A minibinder for the molybdopterin synthase sulfur carrier subunit of an Alphaproteobacteria bacterium faces a mixed surface. Nonpolar side chains favor burial, while the charged groups and loop backbone beside them need polar partners or water. How can one small protein satisfy both?

Target sequence: MSGSITLTVNLFGAFRGHENGKPLTLSLPHGATLVQARSALKAALNDHPLIDDSALADETQILPEDAVFERDTQLAILPPVCGG

Starting binder: NLPKLRAYVWSQKGDMLIVTVEGLDDEAIENLVKEIIEAAKKLDPEVGEAFENSEELIEKLKKLARKLIEDPKSRNVLMIWDGDDVMAIRLQIV

Predicted starting complex, target first:
């Protein structure tokens, strides 16, 4: 399986300081998993301590743990919410 | 102890705002939408006004709220773009 896909990750909350608030782009193999995407994002954000507790979402939902990426996708990383 | 609808509104220009309304009926959904638009305007006035003036986005938000009421375990998000600026909205029943 050759080829790569681009994940464009919009940064919110504590993550906004990276790249002056611009989206972060990740190049991953076609069929990359959510685990792989989170790992790449963590590396790109210098192991930011909130990444493992943050939700990774597409335009309609917070992604399930078994999500895979088959095409270029717009994402958001949403910091953890306290309370309620 | 009536159930409530809660929204988390994130902007790239501001931090986050939380809005909460009582009830799960159509009136509660209308109130939630008004509160979300007000929060959006506080966080990013240009995106908030674009949201307020978009019947399509308002109906998407209402549909998201109705879907949450039908399936409270759903993890629904709505992302709103105005050019390169984006705002994210997550709903929850509390």
């Amino acid at each position: 399986m050759s080829g790569s896909i681009t994940l464009t990750v919009n940064l919110f909350g504590a993550f906004r300081g990276h790249e002056n608030g611009k989206p972060l782009t990740l190049s991953l193999p076609h069929g990359a998993t959510l685990v792989q995407a989170r790992s790449a994002l963590k590396a790109a954000l210098n192991d930011h301590p909130l990444i493992d507790d943050s939700a990774l979402a597409d335009e309609t939902q917070i992604l399930p743990e078994d999500a895979v990426f088959e095409r270029d996708t717009q994402l958001a990383i949403l910091p953890p919410v306290c309370g309620g | 102890n009536l159930p409530k609808l809660r929204a988390y509104v994130w902007s790239q220009k501001g931090d986050m705002l939380i809005v909460t309304v009582e009830g799960l009926d159509d009136e509660a959904i209308e109130n939630l939408v008004k509160e979300i638009i007000e929060a959006a305007k506080k966080l990013d006035p240009e995106v908030g006004e674009a949201f307020e003036n978009s019947e399509e986005l308002i109906e998407k938000l209402k549909k998201l709220a109705r879907k949450l009421i039908e399936d409270p375990k759903s993890r629904n998000v709505l992302m709103i773009w105005d050019g390169d600026d984006v705002m994210a909205i997550r709903l929850q029943i509390v």

All structures and changes in binding described here are predictions, not measurements. Every substitution is in the binder, and each mutant is built on and compared with the reference, the best design so far.

## Mutant 1

Problem: How does p.Asp82His, on strand 3, compare with the starting design?

Solution: It is a better predicted binder and becomes the reference. A negative charge is removed, but neither residue touches the target steadily, so contacts do not explain the gain.

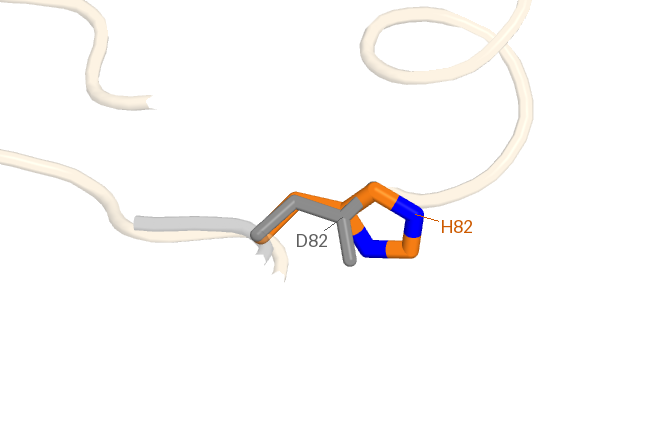
Binder p.Asp82His, with no target residue close enough to draw; close-ups show old side chains gray, new ones orange and target residues blue. The close-ups each come from a single predicted structure, whose polar contacts are dashed; the text counts only contacts that most of the models share.

## Mutant 2

Problem: What does the loop substitution p.Asp15Thr do?

Solution: The modelled interface deteriorates, and Asp15 stays. Aspartate grazes target Arg16, whereas threonine grazes target Gly13. Binder Gln12 gains a backbone hydrogen bond to target Arg16, but losing a negative charge near that arginine may cost more.

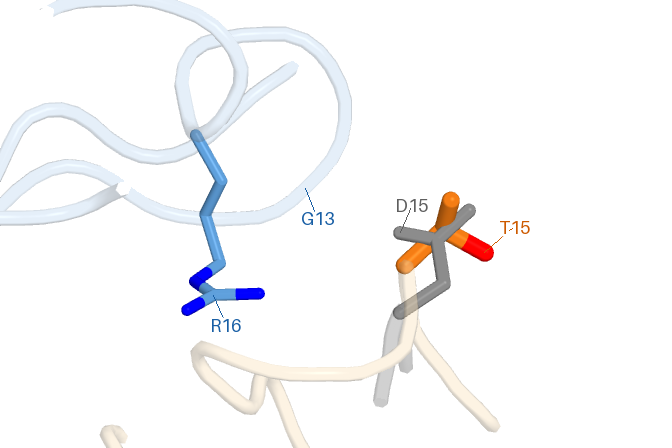
Binder p.Asp15Thr with target Gly13 and Arg16.

## Mutant 3

Problem: How does p.Val77Leu fare on strand 3?

Solution: It is inferior by the score and is dropped. Leucine keeps the backbone bond to target Thr60 but packs against that residue instead of target Ile62. Binder Met79 loses its backbone bond to target Glu59, suggesting that the longer side chain disturbs the strand's alignment.

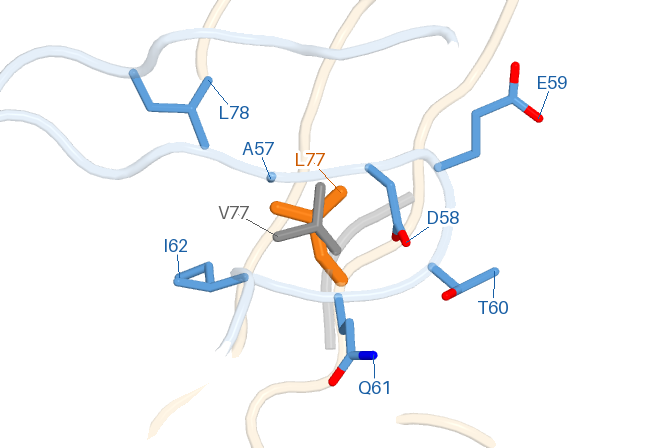
Binder p.Val77Leu with target Ala57, Thr60, Gln61 and Ile62.

## Mutant 4

Problem: What follows from p.Gln12Pro, in the loop after strand 1?

Solution: The mutant is a poorer predicted binder, so Gln12 remains. Glutamine rests against target Phe12; proline instead makes a backbone hydrogen bond to target Arg16, while binder Gly14 loses its own. The rigid ring may constrain the loop unfavorably.

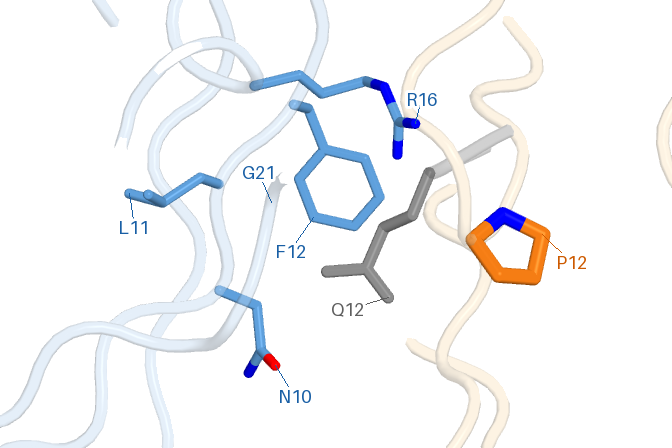
Binder p.Gln12Pro with target Leu11, Phe12 and Arg16.

## Mutant 5

Problem: How does p.Ser11Gly, in the same loop, compare?

Solution: The modelled interface improves, making this the reference. Both residues merely brush target Phe12 and Arg16. However, binder Gln12 trades packing against target Phe12 for a backbone bond to target Arg16, and binder Val77 reaches target Leu78. Glycine's flexibility plausibly lets the loop settle.

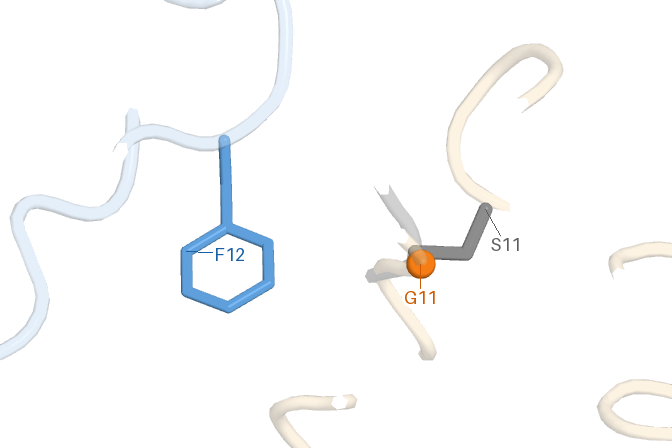
Binder p.Ser11Gly with target Phe12.

## Mutant 6

Problem: What happens with p.Gln12Lys + p.Arg75Met, both in loops?

Solution: The pair is inferior by the score, and neither is kept. Lys12 preserves the backbone bond to target Arg16, though binder Gly14 loses its bond there. Met75 still contacts target Ile62 but lacks arginine's hydrogen bonds to the backbone of target Ile62 and Leu63. Either substitution could be responsible.

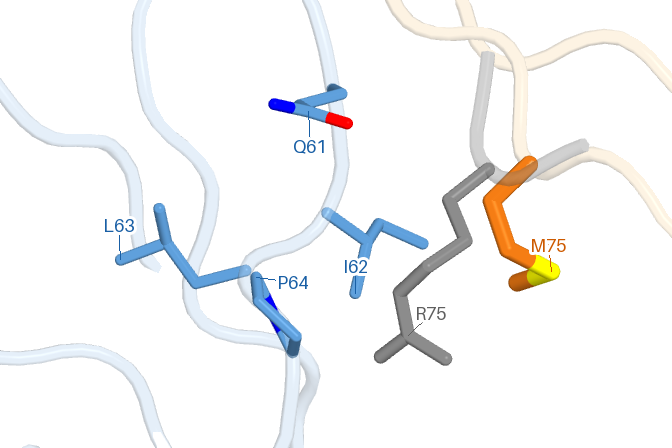
Binder p.Arg75Met with target Gln61, Ile62, Leu63 and Pro64.

## Mutant 7

Problem: How does strand 3 respond to p.Met79Trp?

Solution: The modelled interface deteriorates; Met79 stays. Tryptophan adds a hydrogen bond to the backbone of target Asp58 but gives up contact with target Asn10 and backbone pairing with target Glu59. Binder Arg75 also loses its pairing with target Ile62. The bulky ring probably displaces a strand that flexible methionine leaves seated.

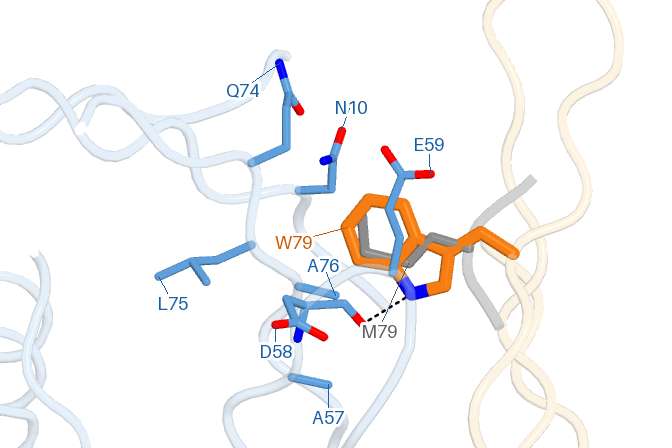
Binder p.Met79Trp with target Asn10, Asp58, Glu59, Leu75 and Ala76.

## Mutant 8

Problem: What is the effect of p.Arg75Leu, just before strand 3?

Solution: It is a far poorer predicted binder and is discarded. Leucine lies against target Gln61, losing the packing on target Ile62 and every hydrogen bond to target Ile62 and Leu63. Like methionine, it has no side-chain donor for backbone carbonyls, which suggests why arginine suits this position.

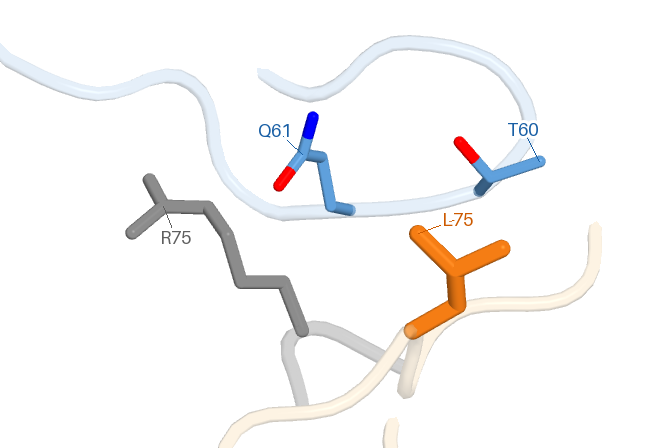
Binder p.Arg75Leu with target Thr60 and Gln61, the old binder laid onto the new pose.

## Mutant 9

Problem: How does p.Trp10Ile fare on strand 1?

Solution: The modelled interface deteriorates sharply, so Trp10 is retained. Tryptophan spans target Phe12, Leu78, Pro79 and Val81, while isoleucine reaches only the first. Being nonpolar is apparently insufficient without the ring's breadth.

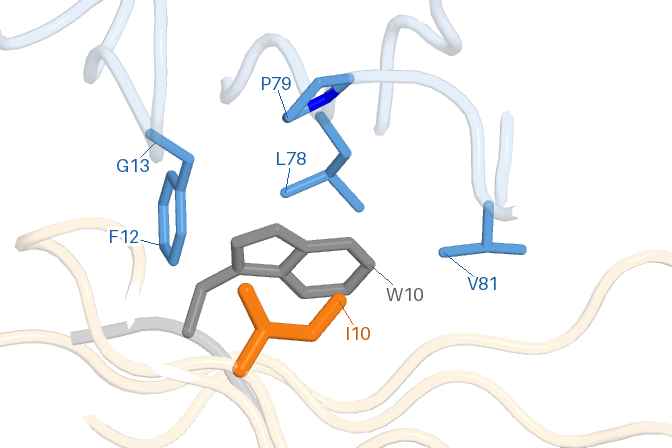
Binder p.Trp10Ile with target Phe12, Leu78, Pro79 and Val81.

## Mutant 10

Problem: What does p.Tyr8Met do, earlier on that strand?

Solution: It is inferior by the score, and Tyr8 stays. Both side chains lie against target Val81, but binder Trp10 now loses that contact. Tyrosine may help position the neighboring tryptophan.

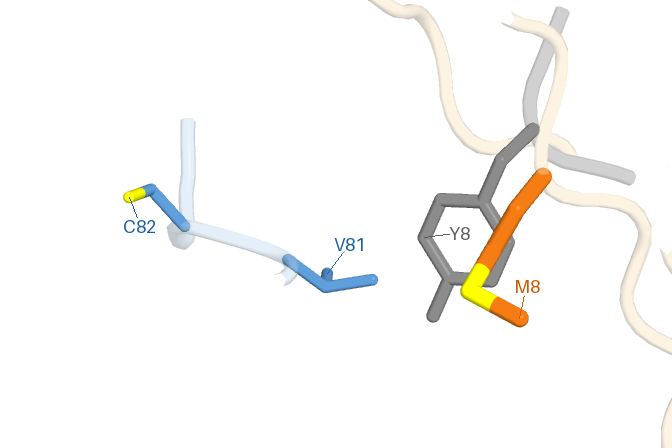
Binder p.Tyr8Met with target Val81 and Cys82.

## Mutant 11

Problem: How does p.Tyr8Phe + p.Val77Leu, on strands 1 and 3, compare?

Solution: This much poorer predicted binder is set aside. Phe8 still meets target Val81, but Leu77 lacks valine's contacts with target Ile62 and Leu78, and binder Trp10 loses target Pro79 and Val81. Leu77 was unfavorable alone earlier; the cost of removing tyrosine's hydroxyl is not isolated.

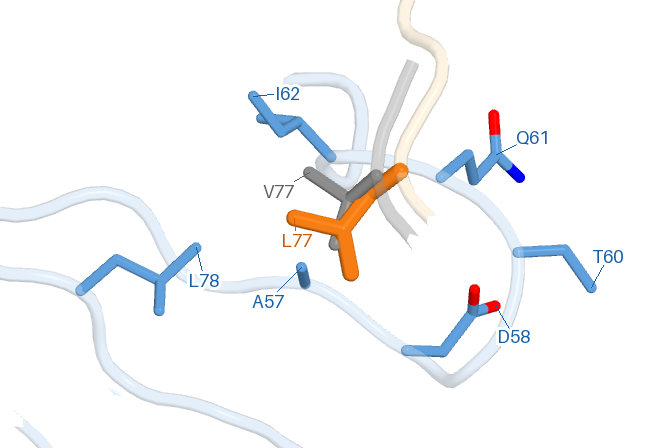
Binder p.Val77Leu with target Ala57, Gln61, Ile62 and Leu78.

## Mutant 12

Problem: What follows from p.Trp10Val on strand 1?

Solution: It is far inferior by the score and is dropped. No reliable bound arrangement emerges, so new contacts cannot be assigned. Valine is presumably too small to cover the nonpolar patch under tryptophan.

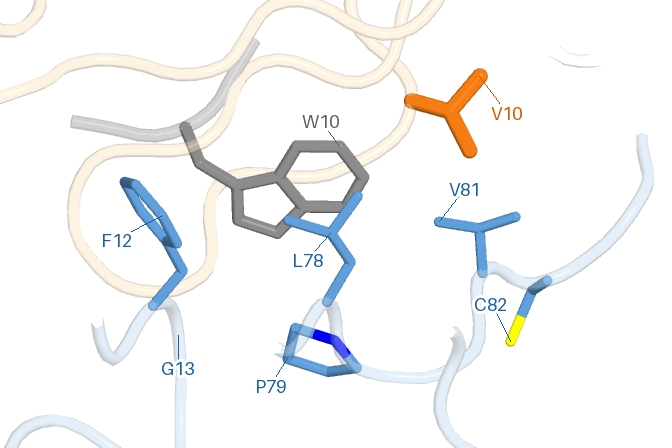
Binder p.Trp10Val with target Phe12, Leu78, Pro79 and Val81, the mutant laid onto the earlier design's pose.

## Mutant 13

Problem: How does the loop substitution p.Gly14Tyr fare?

Solution: The modelled interface deteriorates, and Gly14 remains. The backbone bond to target Arg16 survives, so contacts offer no explanation. The loop may prefer a conformation that glycine adopts more easily.

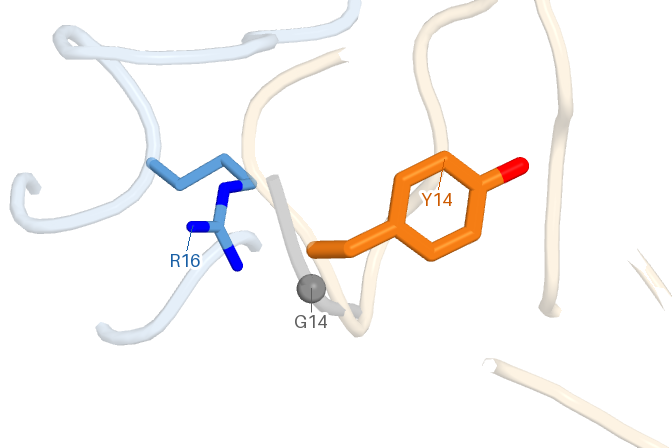
Binder p.Gly14Tyr with target Arg16.

## Mutant 14

Problem: What happens with p.Asn76Ile + p.Trp81Phe, in a loop and on strand 3?

Solution: The pair is superior by the score and becomes the reference. Ile76, like asparagine, only skims target Thr60, and the smaller Phe81 keeps tryptophan's contacts with target Glu59 and Gln74. Binder Gln12 gains a hydrogen bond to the backbone of target Leu11, while binder Met16 and Val77 each lose a packing contact. Neither substitution can be credited alone.

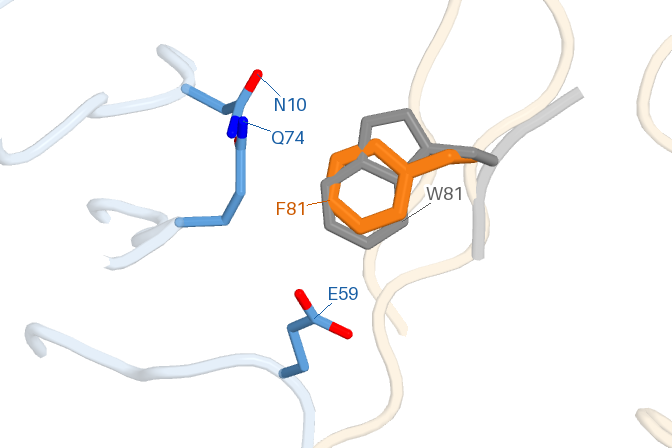
Binder p.Trp81Phe with target Asn10, Glu59 and Gln74.

## Mutant 15

Problem: What does p.Val77Ile + p.Val86Ala do, on strands 3 and 4?

Solution: The modelled interface deteriorates greatly, and both valines stay. The binder shifts: Ile77 loses the backbone bond to target Thr60 and only grazes that loop, while Ala86 loses target Asn10 and Phe12. Crowding at one position, a gap at the other, or both could be responsible.

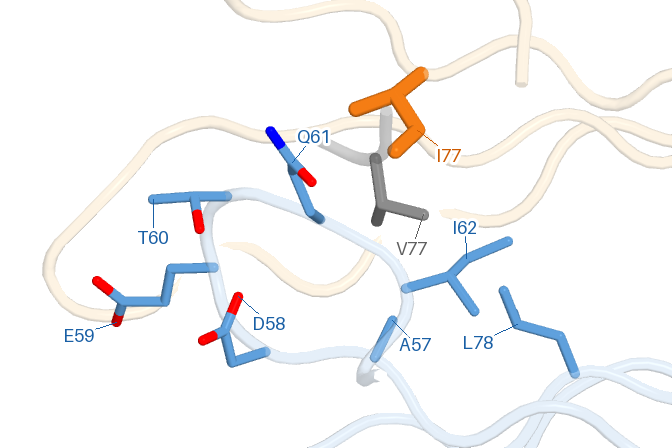
Binder p.Val77Ile with target Ala57, Thr60, Gln61 and Ile62.

## Mutant 16

Problem: How does p.Trp10Tyr + p.Lys60Thr, on strand 1 and helix 3, compare?

Solution: It is a far poorer predicted binder, and the reference stands. Tyr10 covers target Phe12, Leu78 and Pro79 but misses target Val81. Binder position 60 loses its faint contact with target Thr60. The smaller ring is a plausible cause, though its effect is not isolated.

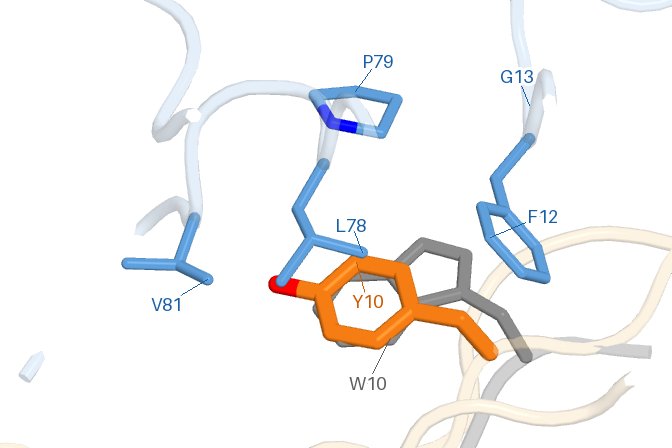
Binder p.Trp10Tyr with target Phe12, Leu78, Pro79 and Val81.

## What the target wants

The best design is mutant 14, carrying p.Ser11Gly + p.Asn76Ile + p.Trp81Phe + p.Asp82His. It is a far better predicted binder than the start, with a confidently modelled interface.

Final binder: NLPKLRAYVWGQKGDMLIVTVEGLDDEAIENLVKEIIEAAKKLDPEVGEAFENSEELIEKLKKLARKLIEDPKSRIVLMIFHGDDVMAIRLQIV

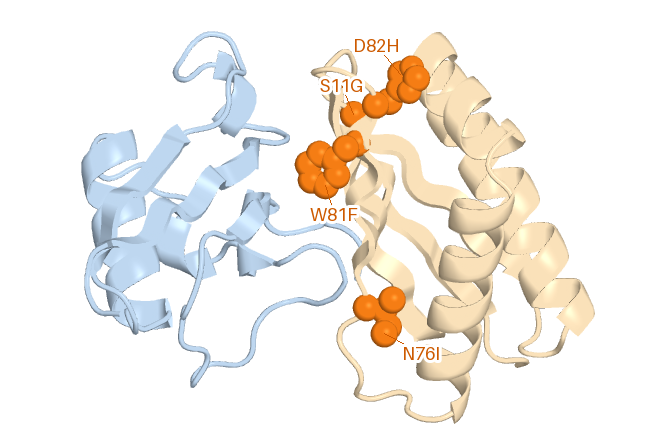
The final complex, with the target pale blue, the binder pale orange and side chains that differ from the start as orange spheres.

The predictions favor broad nonpolar cover of target Phe12, Leu78, Pro79 and Val81, supplied by binder Trp10 with Tyr8, Val86 and Ala88 around it. They also favor backbone pairing of binder Arg75, Val77 and Met79 with target Ile62, Thr60 and Glu59, respectively. That stretch appears to need a long hydrogen-bond donor at 75, a compact branched side chain at 77 and a flexible nonpolar one at 79, with an aromatic ring at 81.

Near target Arg16, the favored binder loop has glycines at 11 and 14, glutamine at 12 and aspartate at 15. The predictions argue against shrinking binder Trp10, making position 75 nonpolar, enlarging 77 or 79, and putting proline or a bulky ring into that loop.